Researcher: The target is the variable lymphocyte receptor B cassette from Petromyzon marinus.

Target sequence: NEVDCQSKGLQAVPPGIPVDTAMLRLDFNKFKSLDATAFEDLGSVTYLGLESAGIESLSEGVFDHFPNLQSLWLNRNVLATLPLGVFDRLTQLDKLYLGTNQITSLPTTVFDRLTQLDKLYLGTNQITSLPT

Starting minibinder: MKVTIKIYEKDGIKVTKIIIEENGRIIPVLEKVGKDIEITNMKKLSPEARKVILKLLLYLLSQ

In silico complex, binder last:
Amino acid sequence: NEVDCQSKGLQAVPPGIPVDTAMLRLDFNKFKSLDATAFEDLGSVTYLGLESAGIESLSEGVFDHFPNLQSLWLNRNVLATLPLGVFDRLTQLDKLYLGTNQITSLPTTVFDRLTQLDKLYLGTNQITSLPT
Amino acid sequence: MKVTIKIYEKDGIKVTKIIIEENGRIIPVLEKVGKDIEITNMKKLSPEARKVILKLLLYLLSQ
Repeated sequence: NEVDCQSKGLQAVPPGIPVDTAMLRLDFNKFKSLDATAFEDLGSVTYLGLESAGIESLSEGVFDHFPNLQSLWLNRNVLATLPLGVFDRLTQLDKLYLGTNQITSLPTTVFDRLTQLDKLYLGTNQITSLPT
Repeated sequence: MKVTIKIYEKDGIKVTKIIIEENGRIIPVLEKVGKDIEITNMKKLSPEARKVILKLLLYLLSQ
């Protein structure tokens, strides 16, 4: 079950995404910011695409709606920082794409809860210091 | 565990590769080509090796 909302000029996540959705594609949109209320609880989603989606900021809890998420694509956005604990509930996450953003620092523990993580992509950012 | 770091230049671009050897396995884990950094095969690593790789990633990103 796939919901494909790529390249629609969206500024907000559409309501009414079916609860049995496995793949949610929101790439190439104009979201700007996504907070904890941006998504409904979508327990079946294993793939979330937010590549090139115009994202400047994320809020704590935004991804808590996806407890079974395995693949998260956040590459090619304009993220400068990440909230503390933003990925902590994604205990099934296998692949995380954060490349080509404007990240200058990462929370020290940002990946600590991702015990299933296999592939991590972080190229082409602006990190200038080690996390503390 | 054994950590092998290979640094060389290909076509004027610095390449760094990191390989973990543990439990009889040779596991290529990290590759940096210019500004591009990726990690793979993390599921094959012990918890101790995963922590080492994540610390090396953050170090390499800061350079």

Modeller: All structures and binding effects here are predicted from computer models, not measured.

Researcher: Binder strand residue Ile39 lies against target Leu120 and pairs with its backbone. Is Ile39Tyr predicted to bind more poorly than the starting design?

Modeller: Yes, far more poorly, with no reliable docking arrangement. The ring is probably too bulky for the space beside the paired strands.

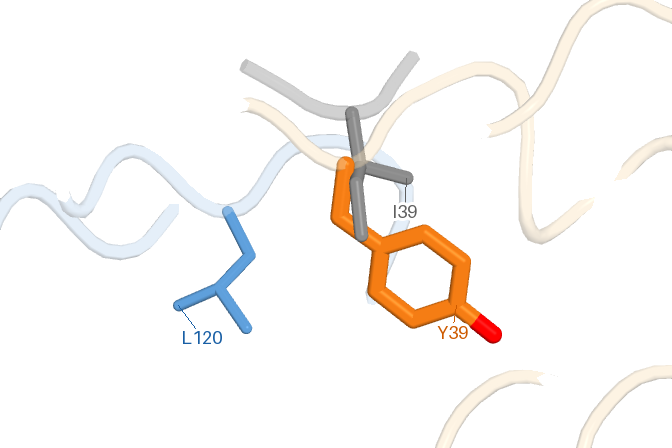
Ile39Tyr beside target Leu120, with the old side chain gray, the new one orange and target residues blue. These views use one predicted model apiece and draw its polar contacts as dashes; a bond that most other predictions lack is treated as absent in the text.

Researcher: Binder Glu38 rests on target Tyr121, and loop residue Lys43 forms a salt bridge with target Asp94. Does Glu38Met+Lys43Met improve or spoil predicted binding?

Modeller: It tends to spoil it, leaving the placement uncertain. Methionine cannot form that salt bridge, though either change could be responsible.

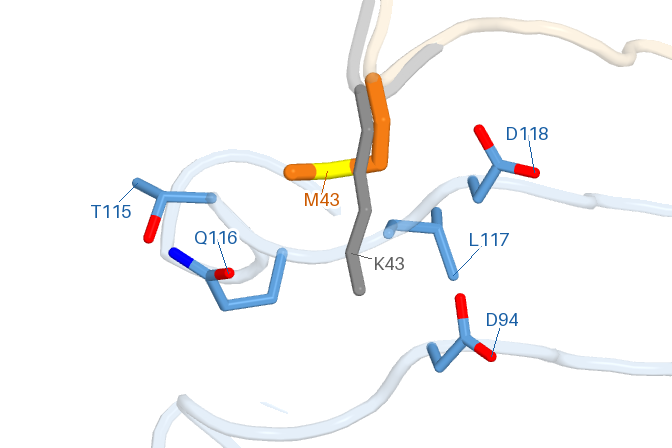
Lys43Met near target Asp94, Gln116 and Asp118.

Researcher: What would you expect from Glu38Asp alone, shortening the side chain against target Tyr121?

Modeller: Expect roughly unchanged binding. Aspartate still meets Tyr121 and hydrogen-bonds to the target backbone at Leu122 and Gly123, perhaps offsetting weaker helix packing. The starting design remains the incumbent.

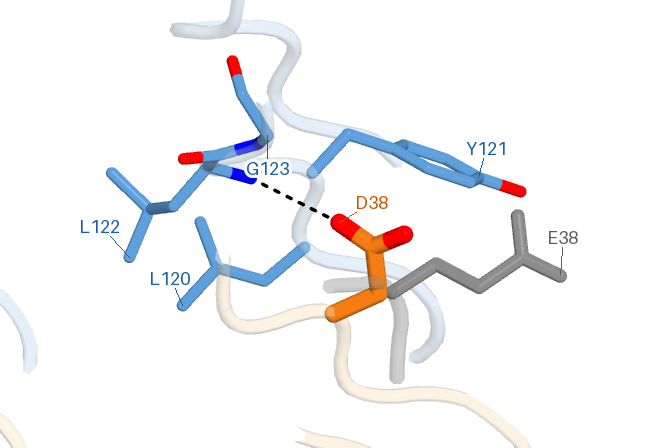
Glu38Asp with target Tyr121, Leu122 and Gly123.

Researcher: Binder Ile39 and helix residue Leu57 both contact target Leu120, and Leu57 also reaches Leu122. How does Ile39Val+Leu57Val compare?

Modeller: It is predicted to bind more tightly and becomes the incumbent. Val39 keeps its pairing and packing, Val57 only grazes target Leu122, and binder Leu58 gains target Thr108. Smaller side chains may let the helix settle differently, but the credit cannot be divided.

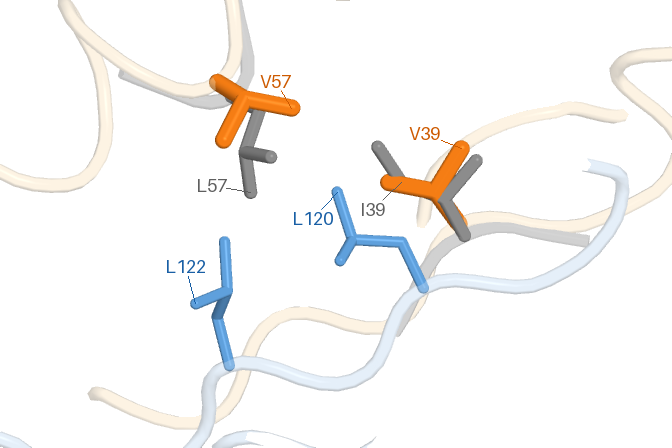
Ile39Val+Leu57Val with target Leu120 and Leu122.

Researcher: On the binder strand, Asp36 hydrogen-bonds to the backbone of target Thr124, and Ile37 pairs with target Leu122. Where does Asp36Tyr+Ile37Thr stand?

Modeller: Behind the incumbent in predicted binding. Thr37 keeps the pairing, but Tyr36 loses the hydrogen bond and merely brushes target Tyr121 and Gly123. That loss, or the more polar residue at 37, could explain it.

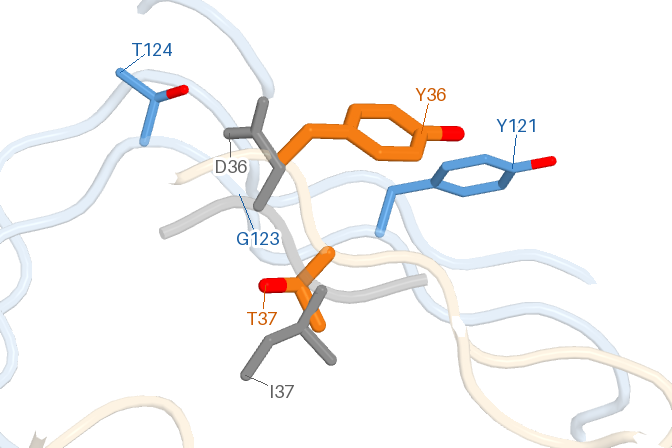
Asp36Tyr+Ile37Thr near target Tyr121, Gly123 and Thr124.

Researcher: Binder loop residue Met42 lies against target Leu117 and Asp118, bonding to the latter through its backbone. Which way does Met42His shift affinity?

Modeller: Downward, by prediction. Histidine retains those contacts and hydrogen-bonds to Leu117's backbone, but binder Lys43 loses its salt bridge and Arg50 its bond to target Leu114. The polar ring seems to unsettle its neighbours.

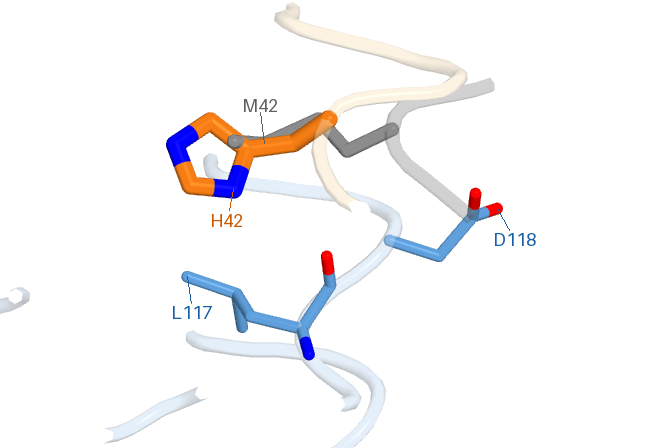
Met42His with target Leu117 and Asp118.

Researcher: Binder Ile37 pairs with target Leu122, and helix residue Leu61 touches target Leu106. Is Ile37Gly+Leu61Val a poorer binder?

Modeller: Yes, a much poorer one in the prediction. Gly37 loses the pairing, and Val61 meets target Leu122 and Ile127 instead. Flexible glycine plausibly loosens the strand, though valine may contribute.

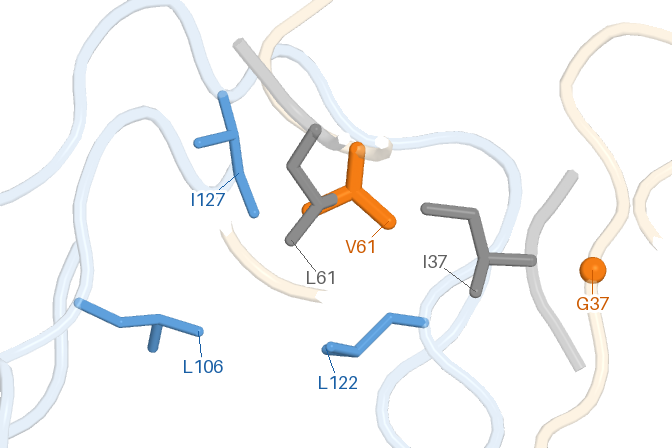
Ile37Gly+Leu61Val with target Leu106, Leu122 and Ile127.

Researcher: Binder Asn41 and Met42 both make backbone bonds with target Asp118, and Met42 also contacts Leu117. Does Asn41Gln+Met42Leu help or hurt?

Modeller: It is predicted to help, and this mutant becomes the incumbent. Those contacts persist, while binder Arg50 gains a bond to target Thr115's backbone and Val57 reaches target Leu120. Leucine may seat the loop better, although neither change is isolated.

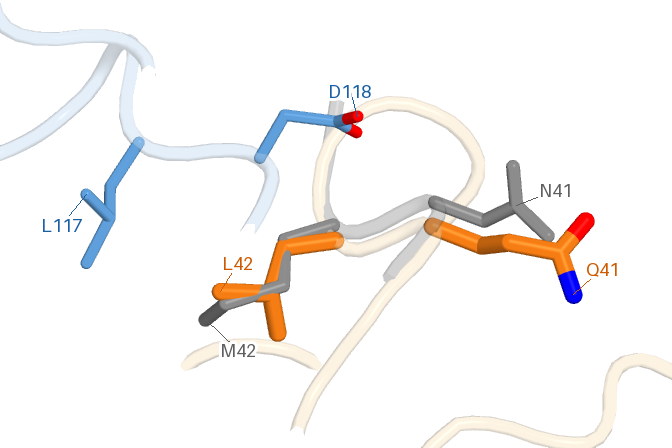
Asn41Gln+Met42Leu with target Leu117 and Asp118.

Researcher: Binder Ile37 and Gln41 pair with target Leu122 and Asp118, respectively. What would you expect from Ile37Ser+Gln41Tyr?

Modeller: Expect much weaker binding. Tyr41 keeps its backbone pairing, but Ser37 loses its own and the binder shifts. As with glycine, a small residue at 37 may support the strand poorly.

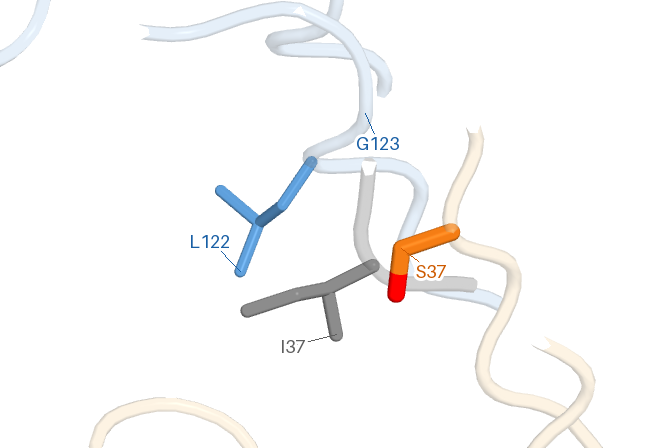
Ile37Ser near target Leu122 and Gly123.

Researcher: Binder loop residue Lys35 skims target Leu122 to Thr124, while helix residue Arg50 hydrogen-bonds to the backbone of target Leu114, Thr115 and Leu117. How does Lys35Leu+Arg50Asp bind?

Modeller: Far more weakly in the model, with no dependable placement. Arg50 is the likelier cause, since short, negative aspartate cannot donate hydrogen bonds to backbone carbonyls.

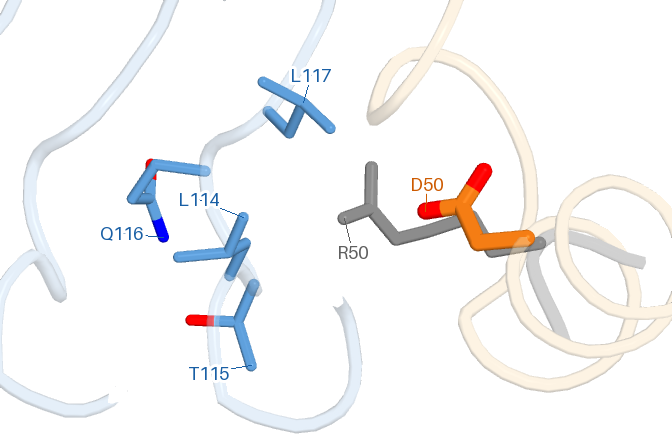
Arg50Asp overlaid on the incumbent's pose, near target Leu114, Thr115 and Leu117.

Researcher: Binder Glu38 contacts target Tyr121, and Leu42 contacts target Leu117 and Asp118. Where does Glu38Gln+Leu42Val stand?

Modeller: Far behind the incumbent, as predicted. Both positions keep their contacts, but binder Arg50 lets go of target Thr115 and Leu117 and bonds to Phe111's backbone. Valine's branching near the backbone may disturb this corner, though glutamine could share the blame.

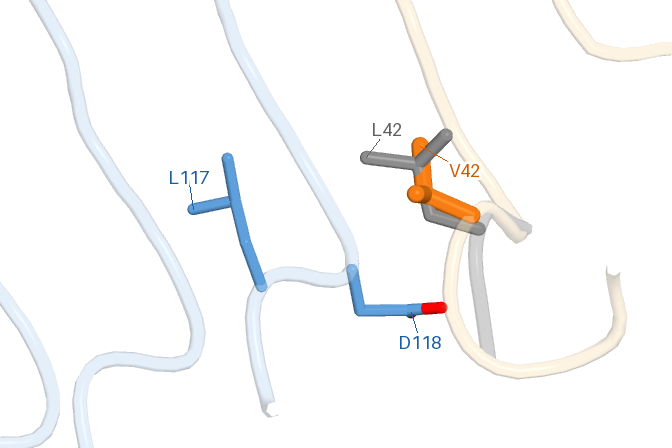
Leu42Val with target Leu117 and Asp118.

Researcher: Binder Glu38 sits against target Tyr121, and Val39 pairs with target Leu120. Which way does Glu38Asp+Val39Leu move affinity?

Modeller: Predicted affinity drops sharply, and no convincing complex emerges. Glu38Asp was tolerated alone in the starting design, so suspicion falls on leucine. Position 39 may need the strand-favoring beta branch of valine or isoleucine.

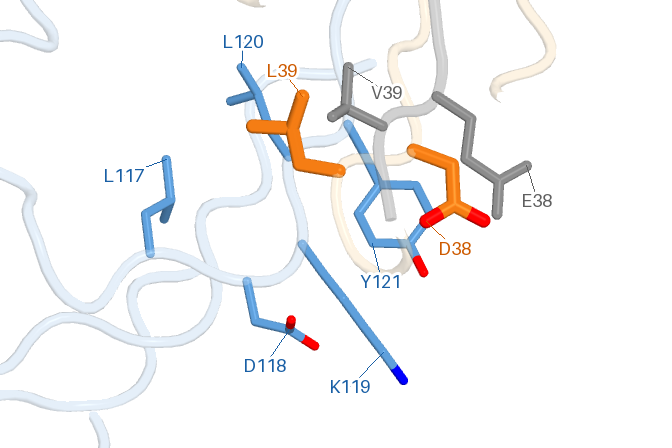
Glu38Asp+Val39Leu overlaid on the incumbent's pose, near target Leu120 and Tyr121.

Researcher: Binder Arg50 bonds to the target backbone at Leu114, Thr115 and Leu117. Is Arg50Leu alone a poorer binder?

Modeller: Yes, it is predicted to be far poorer. Leucine still touches Thr115 but makes none of those hydrogen bonds, and binder Val57 and Leu61 lose packing too. Arginine's long, hydrogen-donating side chain apparently anchors the helix.

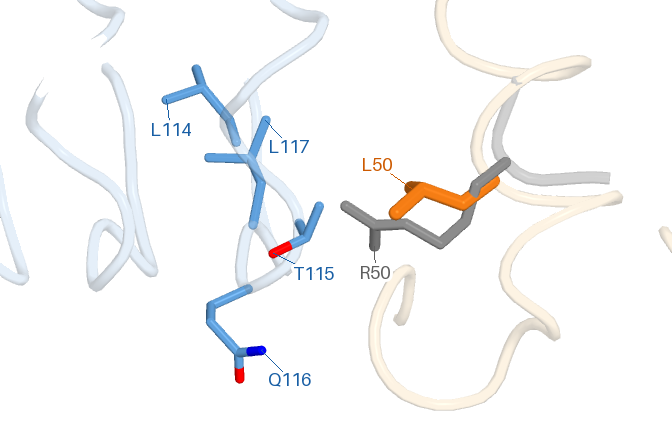
Arg50Leu with target Leu114, Thr115 and Leu117.

Researcher: Binder loop residue Asp11 only brushes target Leu130. Does Asp11Asn improve or spoil binding?

Modeller: It seems to do neither in the prediction, so the incumbent stays. Asn11 has no persistent target contact, and charge here probably matters little.

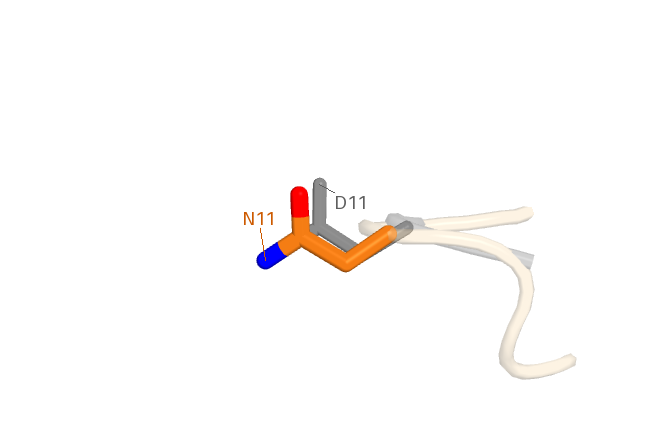
Asp11Asn, with no target residue close enough to draw.

Researcher: Binder Ile37 pairs with target Leu122, and Leu42 lies against target Leu117 and Asp118. What would you expect from Ile37Val+Leu42Asp?

Modeller: Expect far weaker binding, with the binder's position unresolved. Aspartate puts a negative charge beside hydrophobic Leu117 and acidic Asp118, which looks harsher than trimming isoleucine, though the effects are not separated.

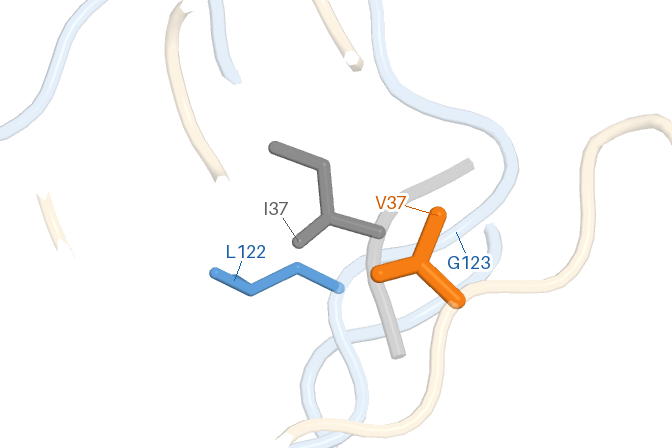
Ile37Val near target Leu122 and Gly123.

Researcher: Binder Val57 rests against target Leu120. How does Val57Ala compare with the incumbent?

Modeller: It is predicted to bind more tightly and becomes the incumbent. Ala57 scarcely reaches target Leu122, but binder Leu58 gains target Val110 and Glu38 hydrogen-bonds to target Tyr121. Alanine suits a helix, and its small size may let neighbours fit better.

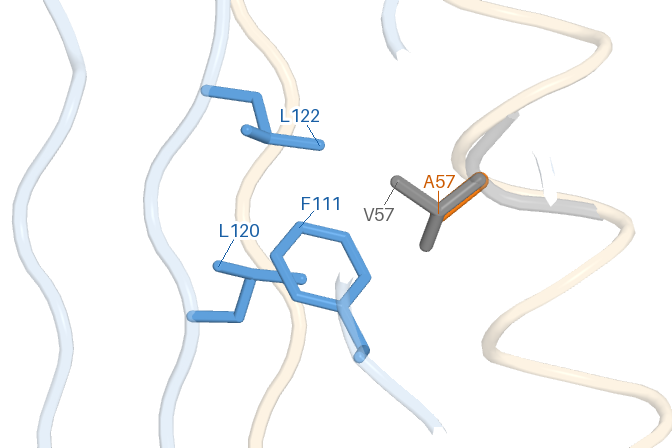
Val57Ala with target Phe111, Leu120 and Leu122.

Researcher: Binder Val33, on the strand preceding the pairing one, lightly touches target Ile127. Where does Val33Glu stand?

Modeller: Behind in predicted binding. Glu33 finds no lasting contact, binder Glu38 loses its hydrogen bond, and Leu61 leaves target Thr104 and Ser105. A charge may sit badly at this hydrophobic edge, but the contacts explain little directly.

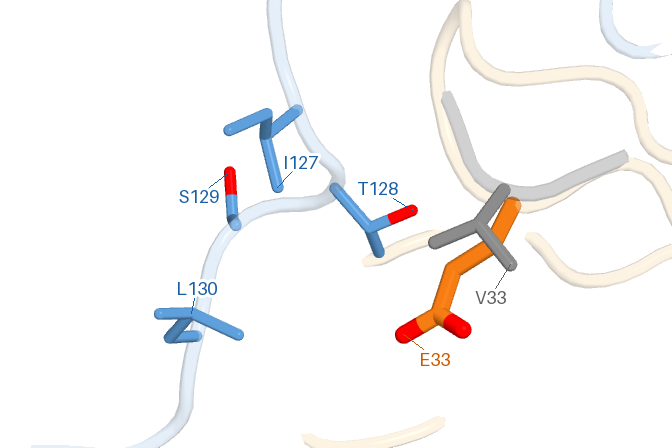
Val33Glu near target Ile127 and Leu130.

Researcher: Binder Asp36 now hydrogen-bonds to the backbone of target Asn125 and Ile127. Which way does Asp36Glu shift affinity?

Modeller: Neither way, by prediction, and the incumbent stays. Glutamate keeps the Asn125 bond and contacts target Gly123 and Thr128, which may offset losing the Ile127 bond and binder Lys55's salt bridge to target Asp112.

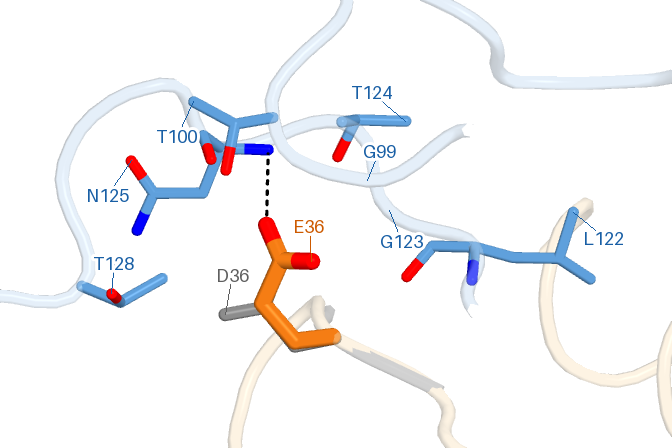
Asp36Glu with target Gly123, Asn125 and Thr128.

Researcher: Binder Asp36 holds that same target loop, and Glu38 hydrogen-bonds to target Tyr121. Is Asp36Thr+Glu38Asp a poorer binder?

Modeller: Yes, much poorer in the prediction. Both positions lose their hydrogen bonds, with Thr36 just resting on target Gly123, and helix contacts thin out. Losing the carboxylate at 36 is a plausible cause, but Glu38 now has a bond to lose that it lacked earlier.

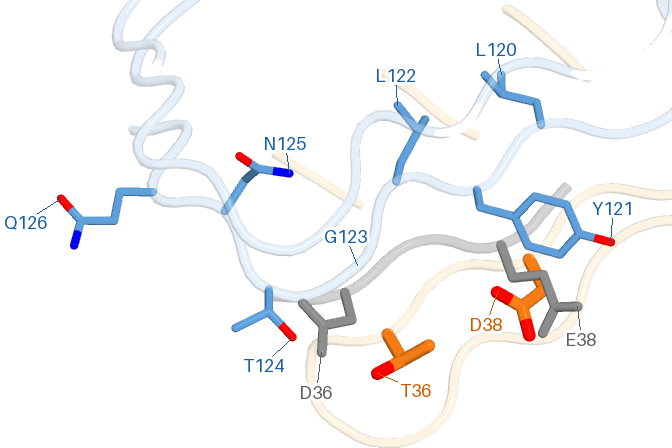
Asp36Thr+Glu38Asp near target Tyr121, Gly123 and Asn125.

Researcher: Which design is best overall, and what does this target want?

Modeller: The best carries Ile39Val+Asn41Gln+Met42Leu+Leu57Ala. It is predicted to bind far better than the start, with a confidently modelled interface.

Final sequence: MKVTIKIYEKDGIKVTKIIIEENGRIIPVLEKVGKDIEVTQLKKLSPEARKVILKLALYLLSQ

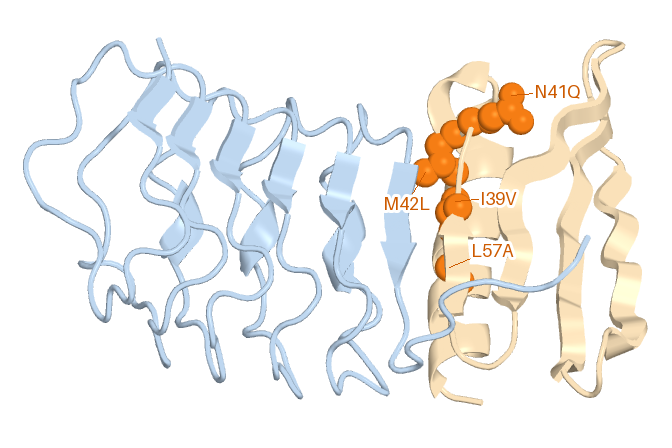
The final complex, with the target pale blue, the binder pale orange and the changed side chains as orange spheres.

The predictions favor a binder strand and loop, positions 37 to 42, paired with the target backbone from Leu122 to Asp118. They favor a small beta-branched residue at 39, leucine at 42 and an acid at 36. Isoleucine is safest at 37, although its replacements all came with other changes. Glu38 serves target Tyr121, and Lys43 pairs with target Asp94.

On the binder helix, they favor Arg50 for the target backbone from Leu114 to Leu117, and a small residue at 57. Leu54, Leu58 and Leu61 cover the target patch around Phe111 and Leu106, with Lys55 reaching target Asp112.

They argue against replacing binder Arg50, and against tyrosine or leucine at 39, glycine or serine at 37, polar residues at 42 and glutamate at 33.